# Tuning a helical minibinder against UPF0235 protein VR73_04485

The site on this gammaproteobacterial target, UPF0235 protein VR73_04485, posed a mixed chemical problem. Nonpolar side chains on a strand lay close to several arginines and a polar loop of glycine, histidine and serines. A binder had to cover the greasy surface while compensating any polar groups it pulled out of water.

Target sequence: MYRASDTQTVSFVATDRGNLLLHCHIQPKASRDAIVGIHDGRLKVQVASPPLDGKANEQLIRFLAKTLGVAKSRVTLVRGHSSRFKTLLIDGLDRLPDDFPCQP

Starting binder, 77 residues: SNPMRIVKNFLKYQPDNYKVMKLKGLSKKQAKEVLKEAKKYFKEHPEEVEKYGEGAEDEIGEVLDNKIDELVEEALQ

All structures and binding effects described here were predicted by computation, and none was measured.

Initially, binder helix 1 placed F10 against target H81, and K19, V20 and L23 along target S73, T76 and V78. On helix 4, D58 met target S83, R84 and F85, while E62, D65, N66 and D69 gathered around target R79. Each variant was made from the current lead, meaning the best design up to that point, and compared with it. All mutations were on the binder.

## E59K

E59, on helix 4, had no stable contact with the target. With E59K, the design likely ranked alongside the starting binder, which remained the lead.

K59 found no partner either. Elsewhere, binder D58 gained packing against target R84, and binder E62 lost its salt bridge to target R79, with no evident net effect.

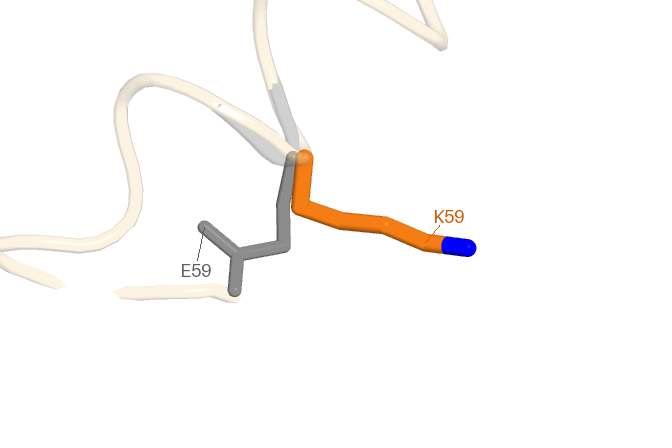
E59K is shown with the old side chain gray and the new one orange; target residues, blue in these close-ups, are too distant to appear here. Throughout, dashed lines are the polar contacts of just the one model drawn; a bond that most other predictions lack is treated as absent in the text.

## L23I

L23, on helix 1, rested against target T76. With isoleucine there, predicted affinity increased, and the variant became the current lead.

I23 kept T76 and also reached target Y2 and V78. The two isomers have essentially the same volume, so branching closer to the backbone probably suited the shape of this patch.

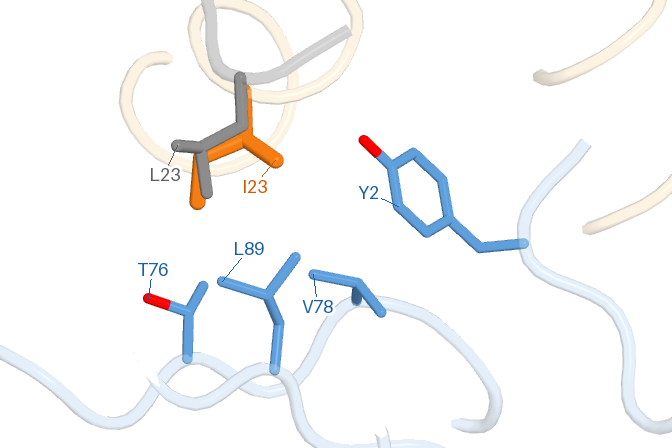
L23I is shown with target Y2, T76, V78 and L89.

## E57T and D69Y

On helix 4, E57 grazed target S82 and S83, and D69 formed a salt bridge with target R79. Relative to the current lead, E57T with D69Y was predicted to strongly disfavor complex formation, and both were dropped.

No reliable bound arrangement emerged. Replacing a charged partner of R79 with a bulky neutral ring was a plausible cause, but the mutations were not separated.

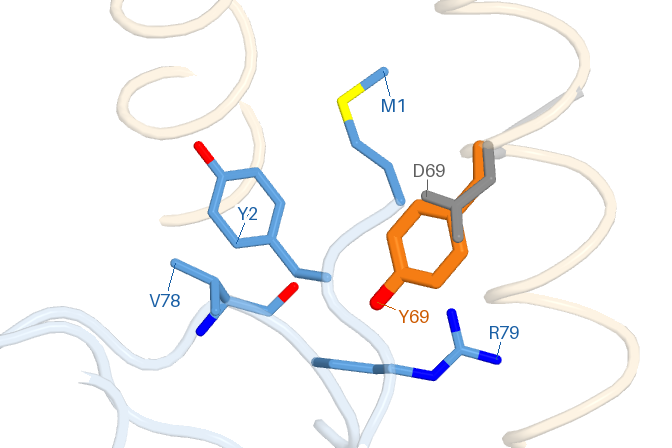
D69Y is overlaid on the earlier design's pose, with target M1, Y2, V78 and R79.

## D69E

This mutation lengthened D69, the partner of target R79, by a methylene group. The change seemed to hurt predicted binding, so aspartate stayed.

E69 still formed the salt bridge, so the contacts did not explain the loss. The more flexible side chain may have cost more to hold in place.

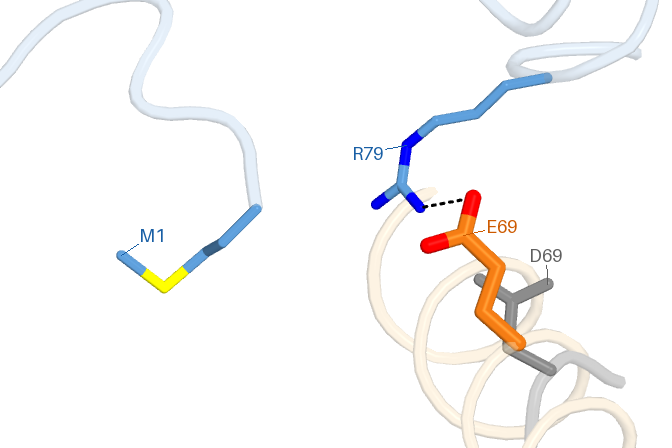
D69E is shown with target M1 and R79.

## K19R, I23E, E57L and E62D

Binder K19 hydrogen-bonded to target T76 and the S73 backbone, and I23 covered target Y2, T76 and V78. Binder E57 brushed target S82 and S83, while E62 paired with target R79. All told, the variant was predicted to bind far more weakly and was discarded.

The complex could not be modelled with confidence. Putting a carboxylate on the largely nonpolar patch under I23 looked costly, though any of the other mutations could have contributed.

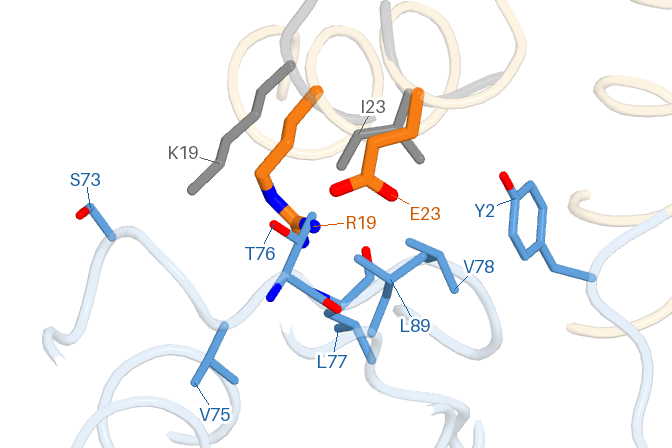
K19R and I23E are overlaid on the earlier design's pose, near target Y2, S73, T76 and V78.

## G61D and L64M

G61 and L64, on helix 4, each made only glancing contact with target S82. With G61D and L64M, computed affinity rose, and both were carried forward.

D61 nestled against target G80, S82 and S83 and hydrogen-bonded to the backbone of H81 and S82, whereas M64 had no lasting target contact. Aspartate is well suited to accepting hydrogen bonds from loop amides, which made it the likelier contributor, although this pair alone could not establish that.

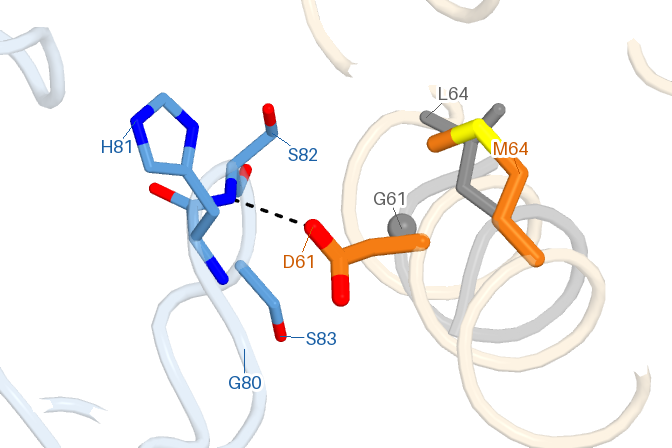
G61D and L64M are shown with target G80, H81, S82 and S83.

## Q14H, E62D, D65T and D69L

Q14, on helix 1, hydrogen-bonded to target H81. Binder E62 and D69 formed salt bridges with target R79, while D65 lay against that arginine and bonded to the target G80 backbone. With these mutations, the binder likely ranked far below the current lead, and none was kept.

Its placement was too uncertain to assign contacts. Stripping negative charge from around R79 was a reasonable but unproven explanation.

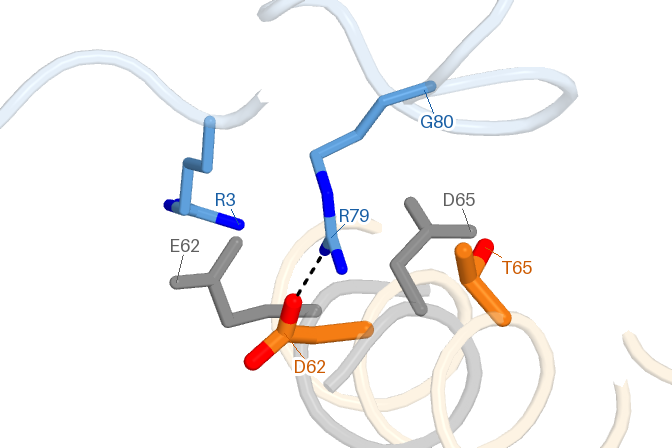
E62D and D65T are shown with target R3, R79 and G80.

## N17I

N17 sat on helix 1 without a persistent target partner. With N17I, modelled affinity increased, and the mutation joined the lead.

I17 had no such partner either, and the bridge from binder E62 to target R79 disappeared, so the contacts did not account for the gain. Isoleucine generally suits a helix better than asparagine and might have steadied this one.

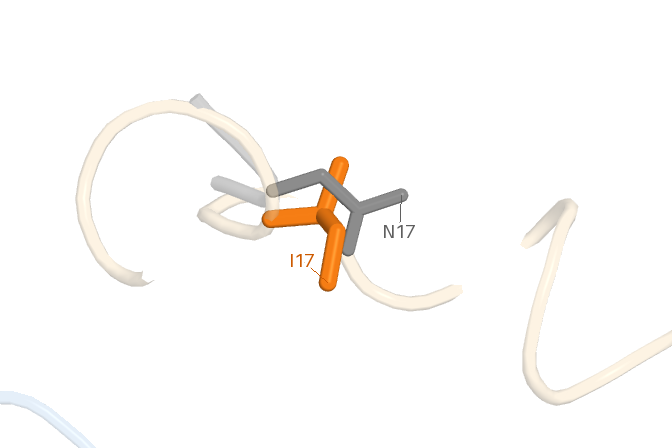
N17I is shown with no target residue close enough to draw.

## Y13K

Y13, on helix 1, hydrogen-bonded to target H81 through its own backbone. Relative to the current lead, Y13K seemed to leave predicted complex formation unaffected and was not adopted.

K13 only skimmed target H81 and S82, and binder K19 lost its packing against target T76. Apparently the aromatic ring was dispensable in this background.

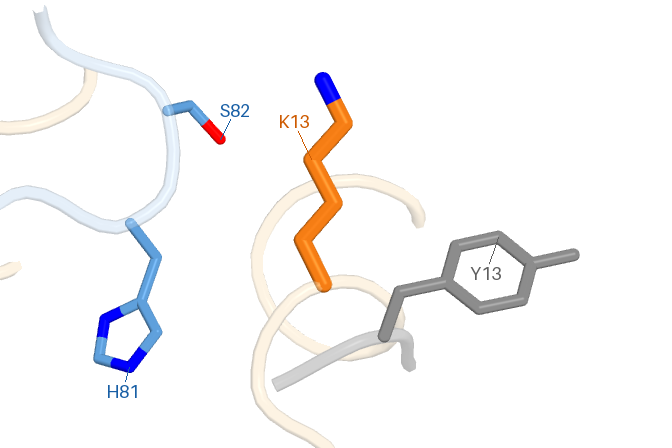
Y13K is shown with target H81 and S82.

## V20A

V20, on helix 1, leaned against target V78. The V20A change seemed to hurt computed binding, and valine was retained.

A20 still touched V78. With less carbon to offer, it probably buried less of that nonpolar surface, even though its partner was unchanged.

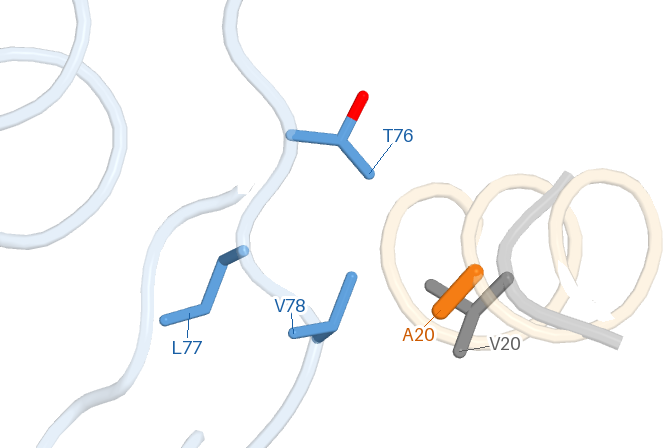
V20A is shown with target T76, L77 and V78.

## D61Y

Binder D61 fitted against the target loop from G80 to S83, bonding to its backbone. All told, the D61Y variant was expected to bind much more weakly, so D61 stayed.

Y61 contacted only S82 and made none of those hydrogen bonds. Binder K19 also lost its hold on target S73 and T76, while binder P15 met target H81 and binder E62 paired with target R42 and R79. Such widespread changes suggested that the large ring had shifted the binder on the site.

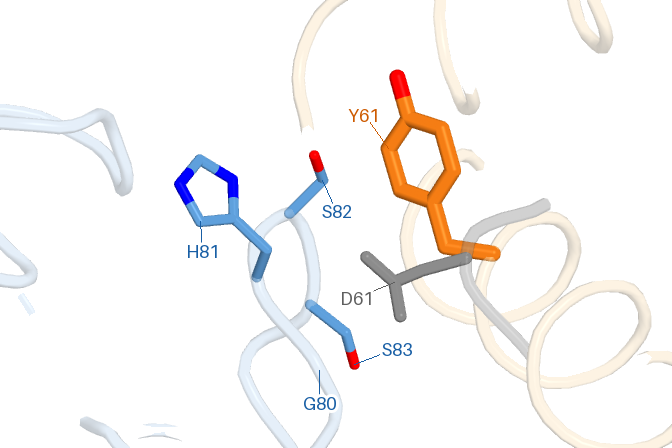
D61Y is shown with target G80, H81, S82 and S83.

## Y13W, E57F, D61G and N66L

The backbone of binder Y13 bonded to target H81, and E57 grazed target S82. Binder D61 held the target loop, and N66 hydrogen-bonded to target R79. With these mutations, predicted affinity fell sharply, leaving the lead unchanged.

W13 preserved the backbone bond, and F57 remained peripheral. G61 and L66 lost their predecessors' hydrogen bonds and scarcely reached S82 and R79, respectively. Those losses probably outweighed a restored bridge from binder E62 to R79, though their shares could not be separated.

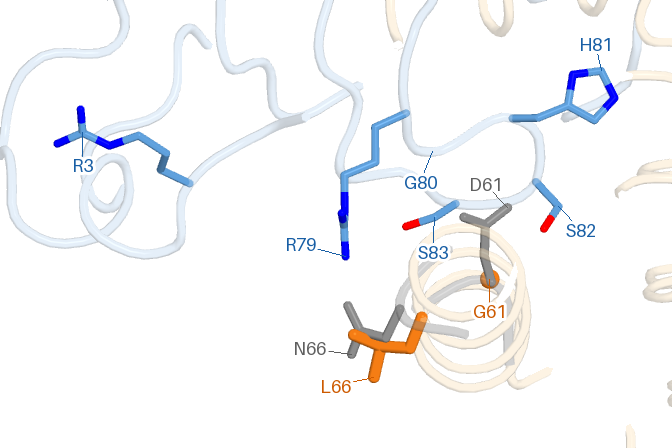
D61G and N66L are shown with target R3, R79 and the loop from G80 to S83.

## E62N, D65E, N66D and E73K

On helix 4, E62 now only brushed target R79, and N66 hydrogen-bonded to it. Binder D65 touched R79 and the target G80 backbone, while E73 had no regular partner. With this set, the binder likely ranked above the current lead, and all were carried forward.

N62 hydrogen-bonded to R79, E65 preserved the contacts of D65, and D66 formed salt bridges with target R3 and R79. K73 stayed unengaged. Binder I23 settled against target Y2, binder K24 moved from Y2 to target M1, and binder D69 bonded to the M1 backbone. An acid within reach of both arginines was an attractive explanation, but N66D was never tested alone.

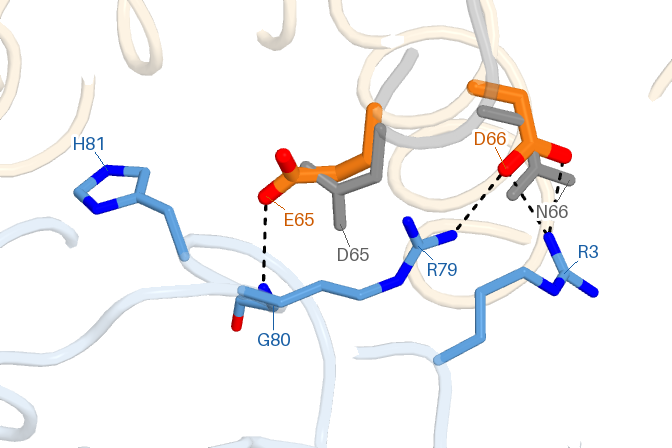
D65E and N66D are shown with target R3, R79, G80 and H81.

## K12R

K12, on helix 1, made no consistent target contact. With K12R, predicted affinity roughly matched that of the current lead, which kept its lysine.

R12 was likewise unengaged, as might be expected for a charge-preserving swap outside the interface.

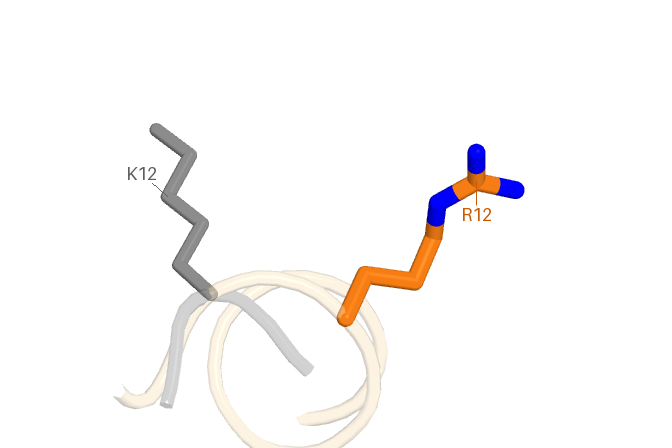
K12R is shown with the old binder overlaid on the new pose and no target residue near enough to draw.

## K19R

Binder K19 lay against target T76 and hydrogen-bonded to both T76 and the S73 backbone. Relative to the current lead, K19R was predicted to heavily disfavor complex formation and was rejected.

R19 still touched T76 but lost the hydrogen bonds, and binder K24 and D69 let go of target M1. Since charge was conserved, the site probably depended on lysine's reach and compact ammonium group. This mutation might also have sufficed to sink the earlier combination containing it.

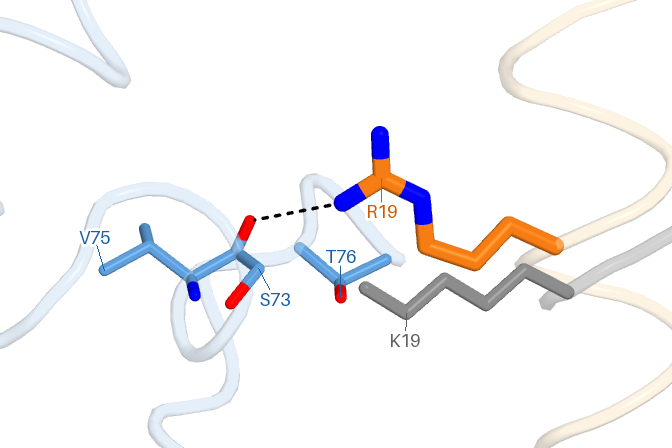
K19R is shown with target S73, V75 and T76.

## N9H and K19S

On helix 1, N9 had no stable target contact, while K19 held target S73 and T76. The paired change seemed to hurt modelled binding badly, and neither mutation was kept.

No trustworthy pose was obtained. Serine was probably too short to replace lysine's hydrogen bonds, although a contribution from N9H could not be excluded.

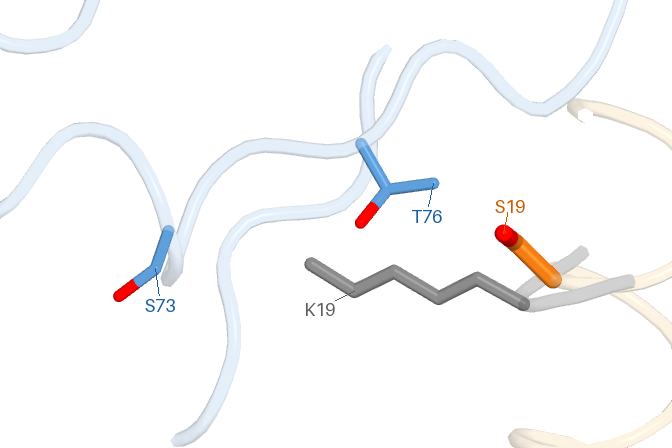
K19S is shown with target S73 and T76.

## I6Y and Y13R

I6, on helix 1, lightly touched target S82, and binder Y13 by then had no persistent target contact. All told, this variant was computed to bind far more weakly and was set aside.

Y6 found no partner, and R13 grazed target H81 and S82. Binder I23 lost target Y2 and R17, while K24 exchanged target M1 for R17. Binder D61 gained a hydrogen bond to S82, and E65 a salt bridge to target R79. These mixed changes did not clearly explain the large drop. Because Y13K had been tolerated, disturbed helix packing around Y6 was one possibility.

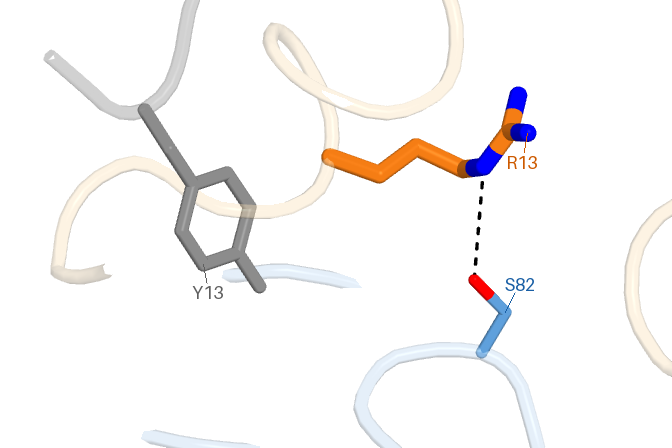
Y13R is shown near target S82, with the old binder overlaid on the new pose.

## V20L, K24P, D58E and D66E

Binder V20 and K24 contacted target V78 and M1, respectively. Binder D58 hydrogen-bonded to target S83 and the R84 backbone, paired with R84's charge and touched F85. Binder D66 bridged target R3 and R79. With these mutations, expected affinity fell steeply, and the lead stood.

No dependable complex was available to inspect. Proline could have distorted helix 1, and the longer side chains could have spoiled closely fitted contacts, but no single cause was isolated.

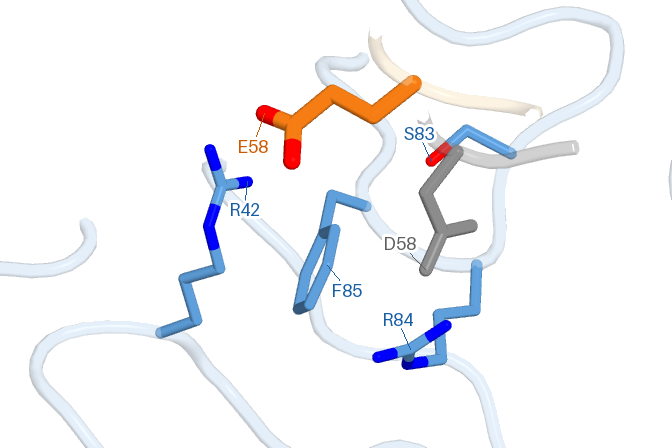
D58E is shown with target R42, S83, R84 and F85.

## The final design

The best design combined L23I, G61D, L64M, N17I, E62N, D65E, N66D and E73K. It was predicted to bind far better than the starting design, with a confidently modelled interface.

Final sequence: SNPMRIVKNFLKYQPDIYKVMKIKGLSKKQAKEVLKEAKKYFKEHPEEVEKYGEGAEDEIDNVMEDKIDELVKEALQ

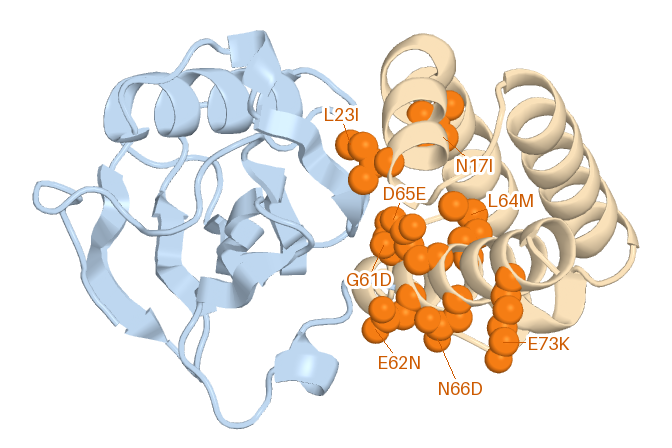
The final complex is shown with the target pale blue, the binder pale orange and side chains that differ from the start as orange spheres.

## What this target wanted from a binder

On helix 1, the predictions favored lysine at 19 for hydrogen bonds to target S73 and T76, valine at 20 against target V78, and isoleucine at 23 over target Y2 and T76. Isoleucine at 17 was favored without a steady contact. Binder F10 and K24 also lined the interface, though neither was tested alone.

On helix 4, they favored aspartate at 61 against the backbone of target H81 and S82, and a polar, mostly acidic set of N62, E65, D66 and D69 around target R79, with D66 also reaching target R3. Binder D58 remained the partner of target S83, R84 and F85.

The predictions argued against replacing K19, shrinking V20, putting tyrosine at 61 or lengthening D69. Combinations that reduced the negative charge around R79 or put an acid at 23 also fared poorly. Side-chain shape and reach appeared to matter even when charge was conserved, while the swaps at noncontacting positions 12 and 59 made little predicted difference.